Designing a minibinder against a DUF2188 domain-containing protein

The target was a DUF2188 domain-containing protein from a Solirubrobacterales bacterium, or possibly a single domain of that protein.

Its sequence was: MSTVRVCTDHRGGWEVELPNRETHVSCDTLDEARSLAYLYAAQAHPCDLVVRDAYDRVLEHELVEHPAIH

The binder, an 80-residue minibinder, began as: MSEFEKRALAFKKFAEATGGKAEVRARAKERLKNVSKEDLVTAAFELLEIAQYFKRKGDFKTKEAAKEYRDVAIETGLNQ

Predicted complex (target, then binder):
């Protein structure tokens, strides 16, 4: 089971952390980060998607289980 | 010049040839319509890197074009 995470960065932006933890990608807005994380999770399903706010509180926690088409 | 910088420069030339966001979106939809979800994920991450690269250089027109193209890649992948 993989987990993709979204959290704030130190510069007013948002960060997507892929399951390997060696890939961190910065986005300008939460909506951008959430959309990218969800696309990854839908492709990598089953995959947990966790979104945290600036205060480290969980805003969203979703297990993405889009079955493969085919 | 790195391979990333070559692709970023190629994207800038594409962006300069468009008349705005609507044209970027239309061209992106056509170019991406038959691309696998796996490759759309790869494209979306690369376009984010391209957008950040041009943001750091102060080229906000190209940055916005890359974000628009990325948004199409995301939309296309999620509709599959």
């Amino acid at each position: 089971m993989s987990t993709v995470r979204v959290c704030t960065d130190h510069r007013g932006g948002w960060e997507v952390e892929l399951p390997n933890r060696e890939t961190h990608v910065s986005c300008d807005t939460l909506d951008e980060a959430r959309s990218l994380a969800y696309l990854y999770a839908a492709q990598a399903h089953p995959c947990d998607l966790v979104v945290r706010d600036a205060y480290d509180r969980v805003l969203e926690h979703e297990l993405v289980e889009h079955p493969a088409i085919h | 010049m790195s391979e990333f910088e070559k692709r970023a420069l190629a994207f800038k030339k594409f962006a300069e040839a468009t008349g705005g966001k609507a044209e970027v979106r239309a061209r992106a939809k056509e170019r991406l319509k038959n691309v696998s979800k796996e490759d759309l994920v790869t494209a979306a991450f690369e376009l984010l890197e391209i957008a950040q690269y041009f943001k750091r250089k102060g080229d906000f027109k190209t940055k916005e074009a890359a974000k628009e193209y990325r948004d199409v890649a995301i939309e296309t992948g999620l509709n599959q």

The site on the target had a helical part, including E32, L36, Y38, L39, Y40, A42 and Q43. Strands contributed V16, V25, S26 and C27, and loops supplied L18, R21, D28, I69 and H70.

All structures and outcomes here were computed, and none was confirmed by experiment. Each trial made one or more swaps in the best binder so far, which we will call the parent sequence. At the outset, the prediction could not place the binder on the target with any confidence.

1. Scoring of F45Q placed its predicted binding below the parent sequence. This swap, in the binder's third helix, traded an aromatic ring for a polar amide. Neither version had a trustworthy placement, so no contact could explain the drop.

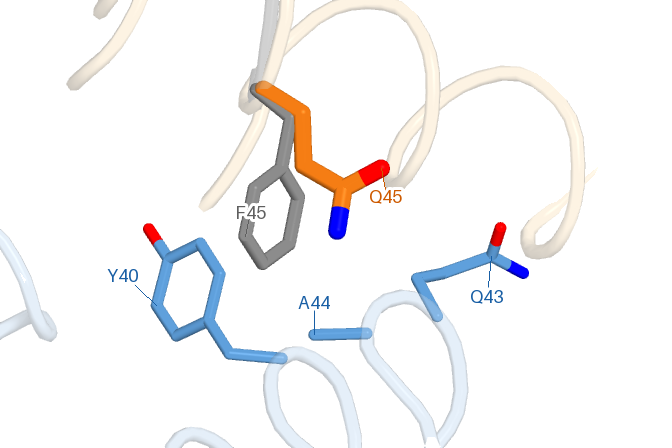
F45Q near target Y40, Q43 and A44, with the old binder laid onto the new pose; in close-ups the old side chain is gray, the new one orange and target residues blue. Here and below, any dashes link polar atoms that lie close in one sampled model; the text follows the consensus of the predictions, so the two can differ.

2. With L78F in place, the binder was predicted to bind worse. A leucine in the fourth helix became a bulkier aromatic residue, but the docking remained uncertain and offered no reason for the result.

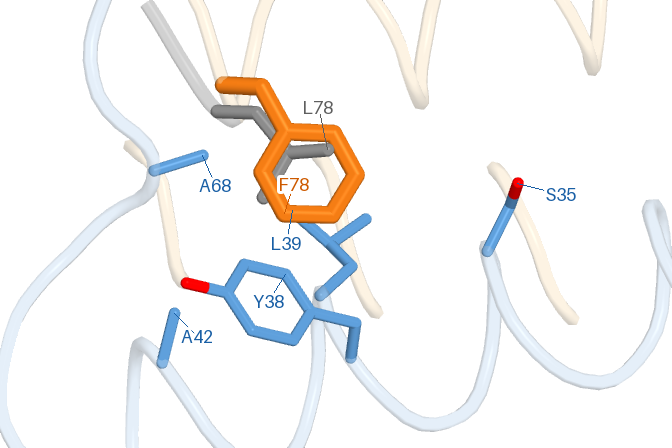
L78F beside target S35, Y38, L39 and A42.

3. Given L40V, K67R, A73G and L78K together, the binder's modelled hold loosened. The first swap lay in the third helix and the others in the fourth. Glycine tends to destabilize helices, but with no reliable complex, and several changes at once, the cause stayed open. The starting design remained the parent sequence.

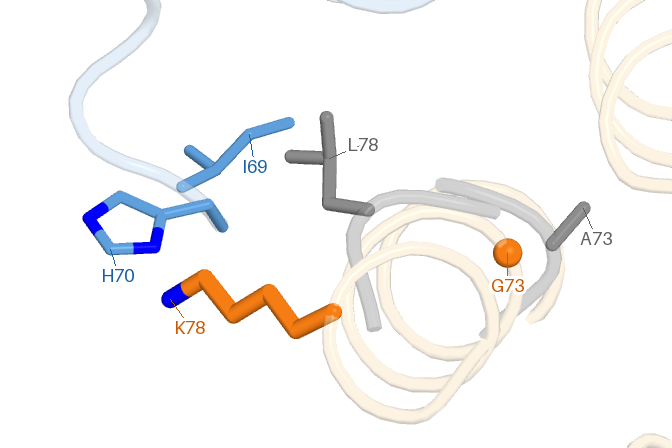
L78K and A73G near target I69 and H70, with the old binder laid onto the new pose.

4. Scoring of V35A, F45L, L48E and R70K placed predicted binding far above the parent sequence, and all were carried forward. We now had a credible complex. From the binder's third helix, L45 rested on target L36, while E48 lay against target V25, C27 and L36, although close to the like charge of target E32. From the fourth helix, K70 formed a salt bridge with that same E32. Binder A35, in a loop, made no consistent contact. Because the swaps arrived together, none could claim the gain alone.

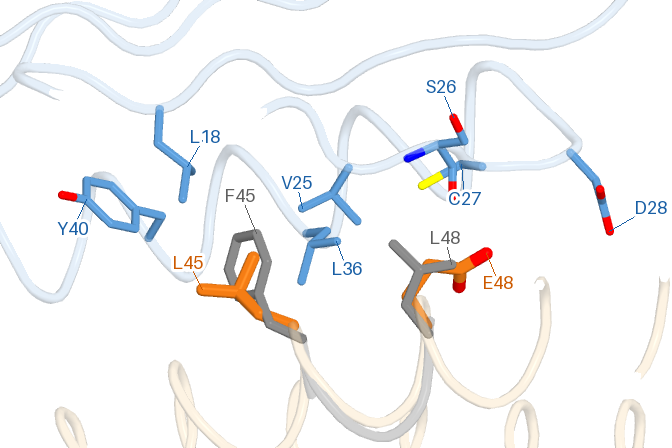
L48E and F45L among target L18, V25, C27, L36 and Y40.

5. With E38Y, L40Y, E48Y and L78I in place, the binder was expected to bind far worse. Binder positions 38 and 40 had only grazed the target, whereas E48 had spanned strand and helix, and L78 had leaned on target Y38 and L39. The variant no longer docked convincingly. Tyrosine may have been too bulky at 48, though the trial did not isolate it.

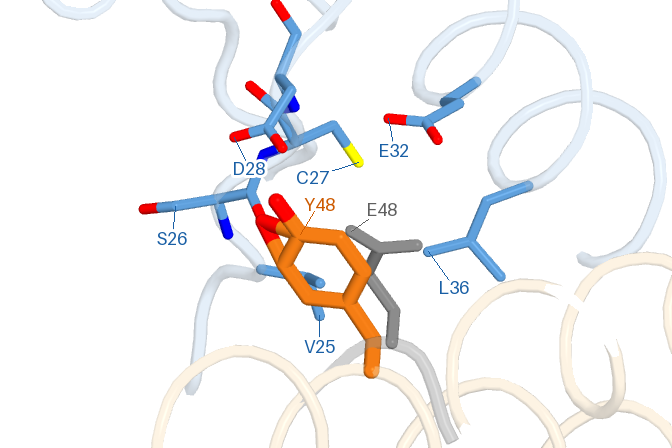
E48Y beside target V25, C27, E32 and L36.

6. Once V41L, Q52E, I74L and L78R were present, the computed hold loosened greatly, and the placement became unreliable. Binder V41, I74 and L78 had all gathered around target L39, and binder Q52 had hydrogen-bonded to target D28. An acid facing that aspartate, or an arginine on the nonpolar patch, could each have been costly.

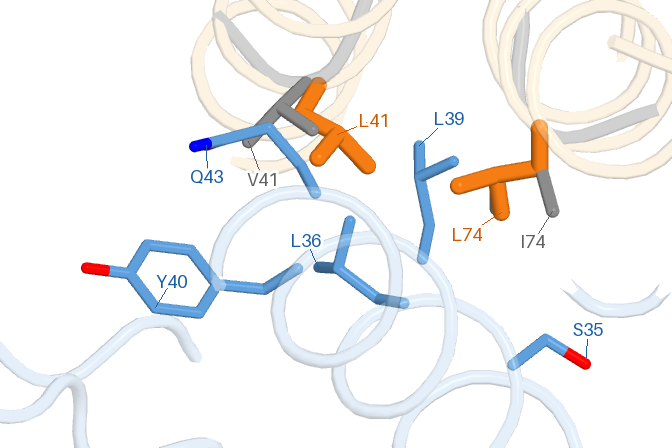
V41L and I74L near target L36, L39, Y40 and Q43, with the variant laid onto the earlier design's pose.

7. Scoring of L78F, now on this newer background, put predicted binding far below the parent sequence. The phenylalanine kept leucine's contacts with target Y38 and L39, and the residue added a backbone hydrogen bond to target H70. Elsewhere, binder I74 lost touch with target S35. These modest changes did not explain so large a fall.

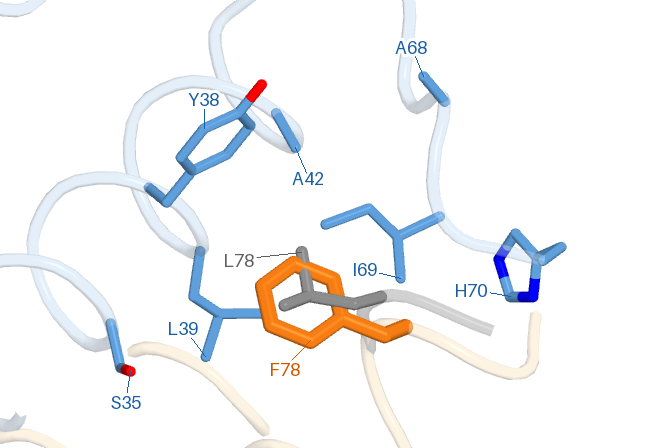
L78F with target S35, Y38, L39, I69 and H70.

8. With L40W in place, the binder was predicted to bind far worse. Leucine and tryptophan alike only brushed target L39, so the interface gave no explanation. Perhaps the large ring disturbed the binder's own packing around its third helix.

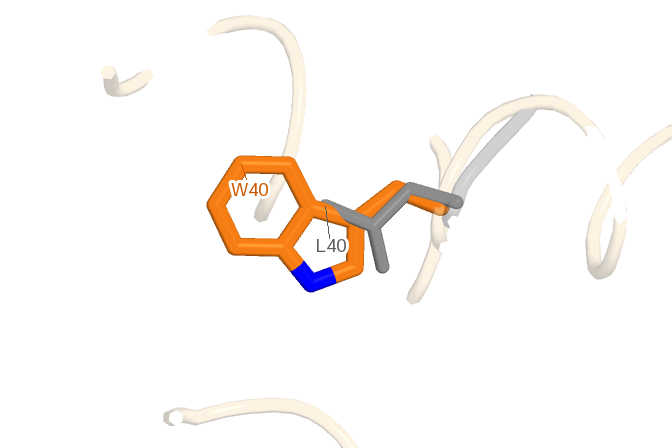
L40W, with no target residue close enough to be drawn.

9. When I74Q was present, the modelled hold weakened sharply. This fourth-helix isoleucine had sat against target S35, L36 and L39, and with glutamine no dependable complex emerged. A polar amide was probably a poor partner for those leucines, since burying it would cost hydration with little in return.

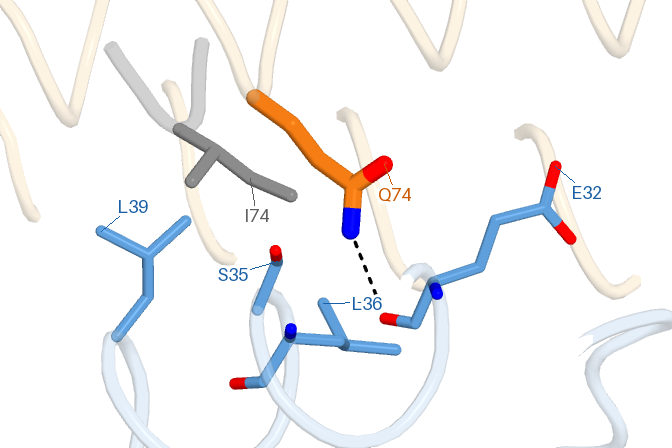
I74Q near target E32, S35, L36 and L39.

10. Scoring of E49L left predicted binding far below the parent sequence. The third-helix glutamate had lightly touched target V25. Leucine found no lasting contact, and its binder neighbour E48 came away from target L36. Adding a greasy side chain near a valine had evidently not created packing, although the size of the loss remained hard to explain.

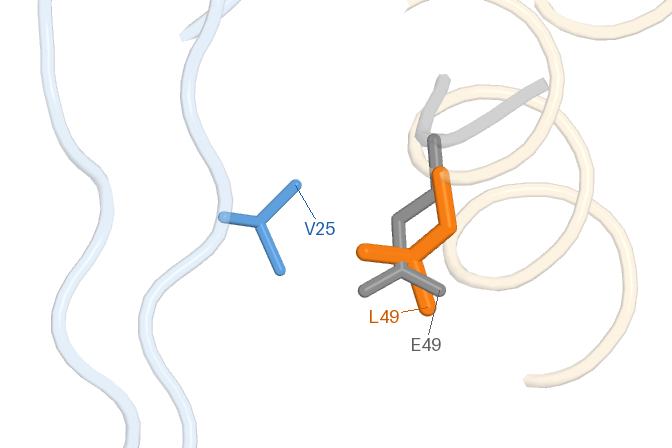
E49L beside target V25.

11. With L45I, K63P, K67Q and A73Y in place, expected binding was far worse, and the docking became uncertain. In the parent sequence, K63 had formed a salt bridge with target D28, and K67 with both D28 and E32. L45 had met target L36, while A73 had only skimmed L39. Removing those positive charges and putting proline into the fourth helix were both plausible causes.

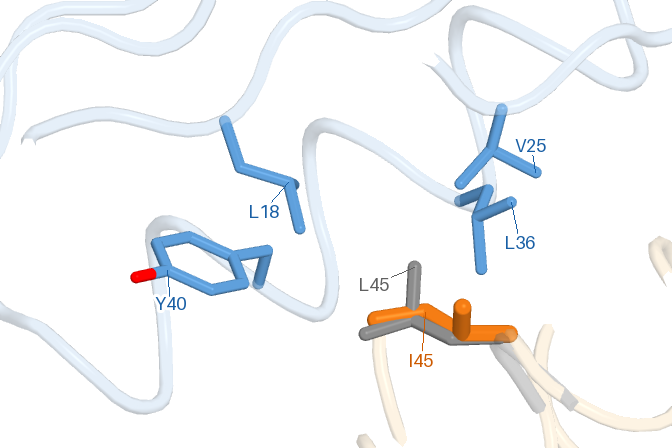
L45I near target L18, V25, L36 and Y40, with the variant laid onto the earlier design's pose.

12. Given K70R, the binder's predicted hold tightened, and the swap was kept, restoring the starting residue. Arginine preserved the salt bridge to target E32 and also lay against that residue, which suggested that its broad charged group suited the glutamate better. Meanwhile, binder E48 was no longer close to the like charge of E32, and binder K67 stopped packing against E32.

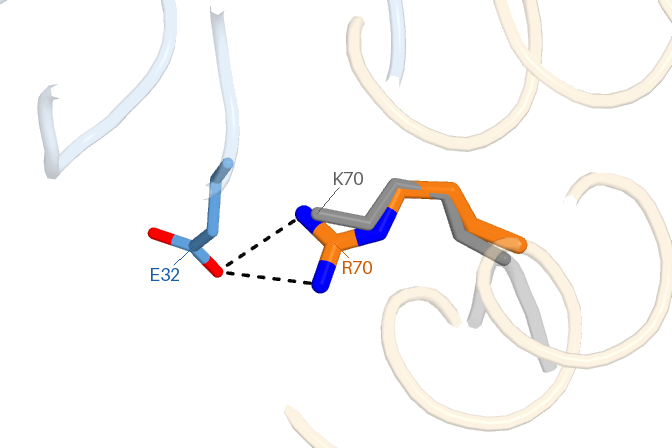
K70R beside target E32.

13. Scoring of V41I, E48Q, R70M and G77L placed computed binding far below the parent sequence, with no reliable complex to inspect. Methionine could not reproduce the salt bridge from binder R70 to target E32, making it a reasonable suspect. But the other swaps also altered residues that had touched the target, so the blame could not be assigned.

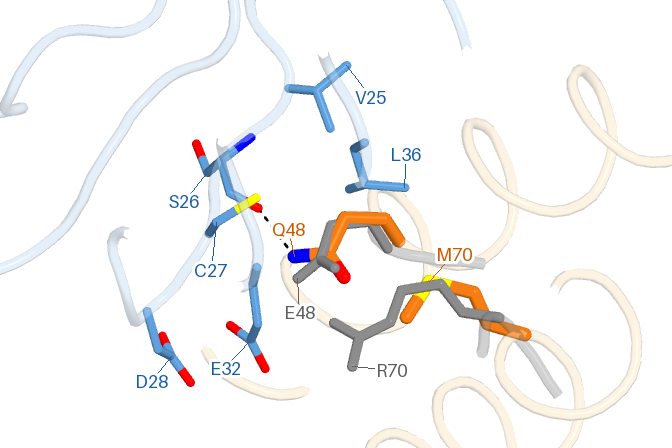
E48Q and R70M with target V25, C27, E32 and L36.

14. With Q52R in place, the binder was predicted to bind far worse. The third-helix glutamine had rested on target S26 and hydrogen-bonded to D28. We might have expected arginine to welcome an aspartate, yet the variant could not be placed with confidence. The length and hydrogen-bonding geometry of glutamine may have mattered more than opposite charge.

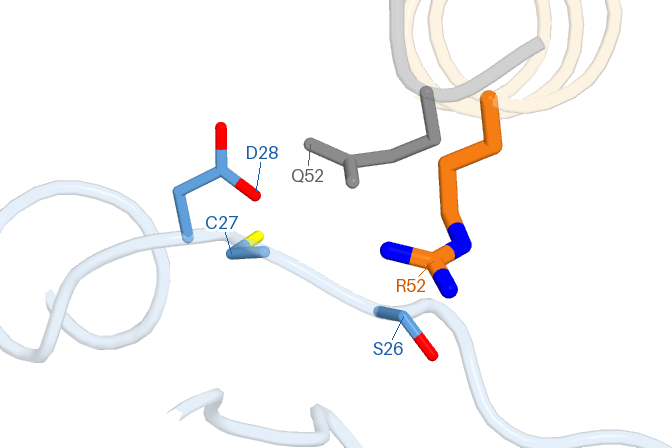
Q52R near target S26, C27 and D28.

15. Once G77F was present, the modelled hold tightened, and this became the parent sequence. Glycine, near the end of the fourth helix, had scarcely reached target L39. Phenylalanine covered L39, A42 and Q43, probably burying surface that had gone unused.

The rest of the interface shifted too. Binder E49 and R70 gained packing with target V25 and L36, respectively, while binder K37 left target Q43 and binder I74 left target S35 and L36. Binder E48 again approached the negative charge of target E32.

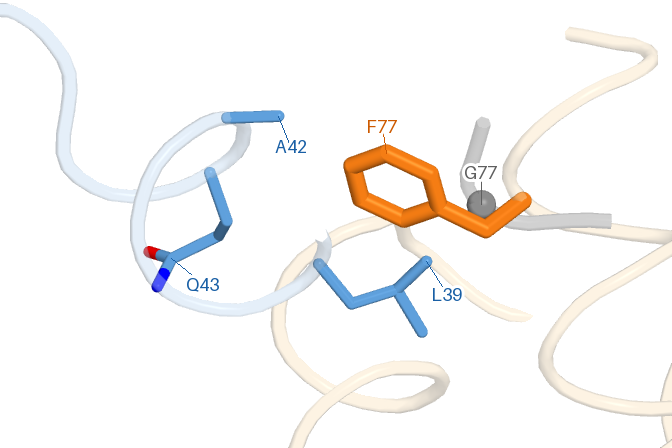
G77F with target L39, A42 and Q43.

16. Scoring of L45F, E48Q, K67R and L78F placed predicted binding above the parent sequence, and the set was carried forward. Where L45 had reached target L18 and L36, the restored F45 also reached V16, V25 and Y40. Q48 kept glutamate's packing, shed the charge near target E32 and hydrogen-bonded to the backbone of target S26. R67 kept the salt bridge to target E32 but gave up D28, which binder K63 picked up. F78 extended from target L39 onto Y38, A42 and I69.

Each change made chemical sense, but none was isolated here. L78F alone had twice lowered predicted binding, so it either depended on its new surroundings, perhaps binder F77, or was outweighed by its companions.

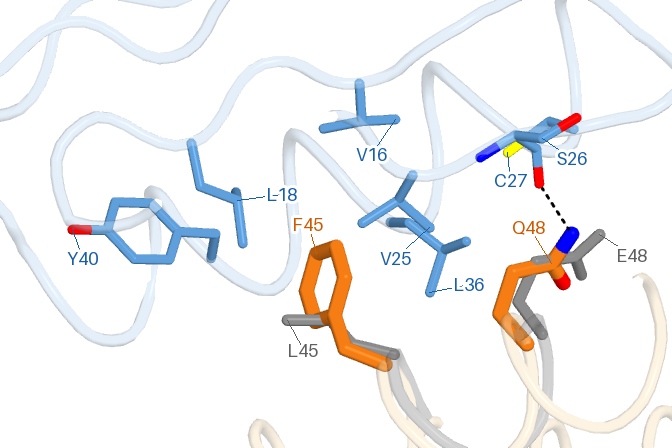
E48Q and L45F among target V16, L18, V25, S26, L36 and Y40.

17. With A44P, F45A, E49L and F77I in place, the binder was expected to bind far worse, and it lost its well-defined placement. The swaps removed the broadly contacting rings at 45 and 77, along with a salt bridge that binder E49 by then made with target R21. They also put proline into the third helix. Any of these could have contributed.

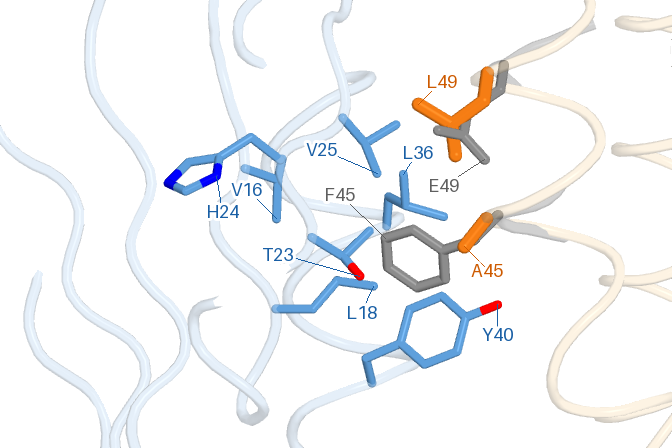
F45A and E49L near target V16, L18, V25, L36 and Y40.

18. Given F45Y, the computed hold stayed about the same, and the parent sequence kept phenylalanine. Tyrosine still lay against target L18, V25, L36 and Y40, and it added a hydrogen bond to the backbone of L36. The contact with target V16 disappeared, as did the salt bridge from binder E49 to target R21. Gains and losses appeared to cancel.

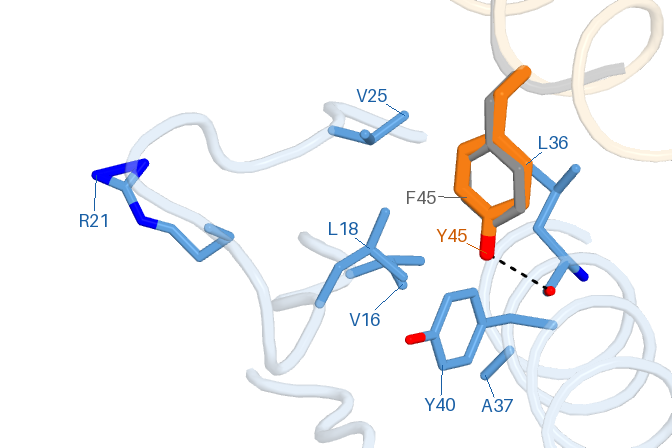
F45Y among target V16, L18, R21, V25, L36 and Y40.

19. Scoring of V41I, F45N, Q48I and Q52K put predicted binding far below the parent sequence, and the complex became uncertain. A small polar residue replaced the ring at 45, while the glutamines that had hydrogen-bonded to target S26 and D28 were lost. This probably mismatched both the nonpolar and the polar parts of the site, though the effects could not be separated.

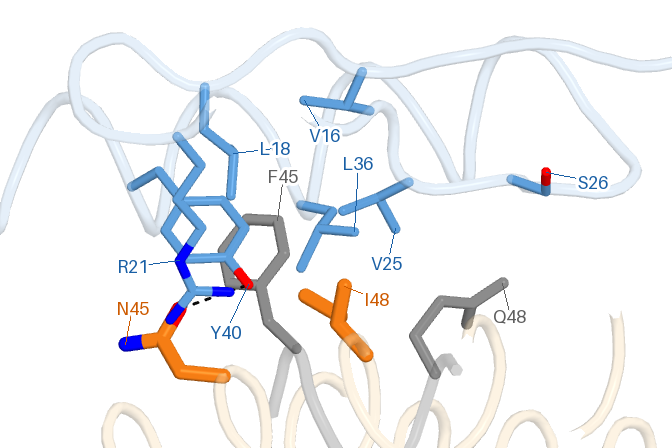
F45N and Q48I near target V16, L18, V25, S26, L36 and Y40.

The best design overall came from trial 16. It had a confidently modelled interface and far better predicted binding than the start, from which it differed by V35A, L48Q, K67R, G77F and L78F.

Its sequence was: MSEFEKRALAFKKFAEATGGKAEVRARAKERLKNASKEDLVTAAFELQEIAQYFKRKGDFKTKEAAREYRDVAIETFFNQ

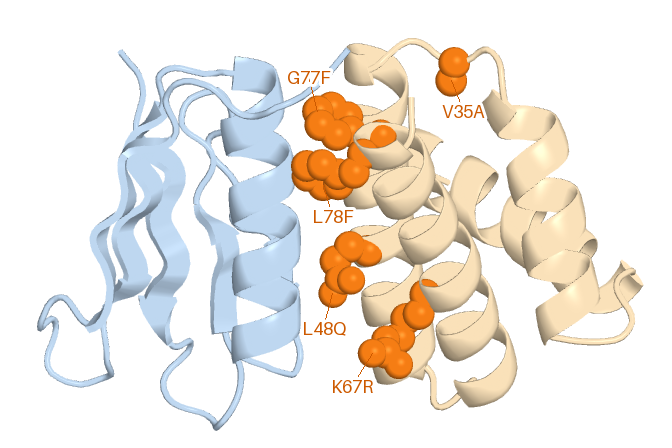
The whole final complex, with the target pale blue, the binder pale orange and side chains that differ from the start as orange spheres.

So what did this target want from a binder? The predictions favored two helices that covered its nonpolar surface and met its polar residues with suitable partners. At binder position 45, phenylalanine or tyrosine spanned the cluster around target L18, V25, L36 and Y40. Around target L39, the favored design used V41, F77 and F78. The ring at 77 helped as a single swap, whereas the ring at 78 featured in a gain only alongside other changes.

On the polar side, the predictions favored a design with glutamines at binder positions 48 and 52, hydrogen-bonding to target S26 and, from 52, to D28. Binder K55 and K63 paired with target D28, binder R67 and R70 with target E32, and binder E49 with target R21. At 70, arginine was preferred to lysine.

The predictions argued directly against tryptophan at binder position 40, leucine at 49, arginine at 52 and glutamine in place of the nonpolar I74. Less directly, because the swaps came in groups, they argued against prolines in the contacting helices, small side chains at 45, and removing the positive charges that faced the target's acids.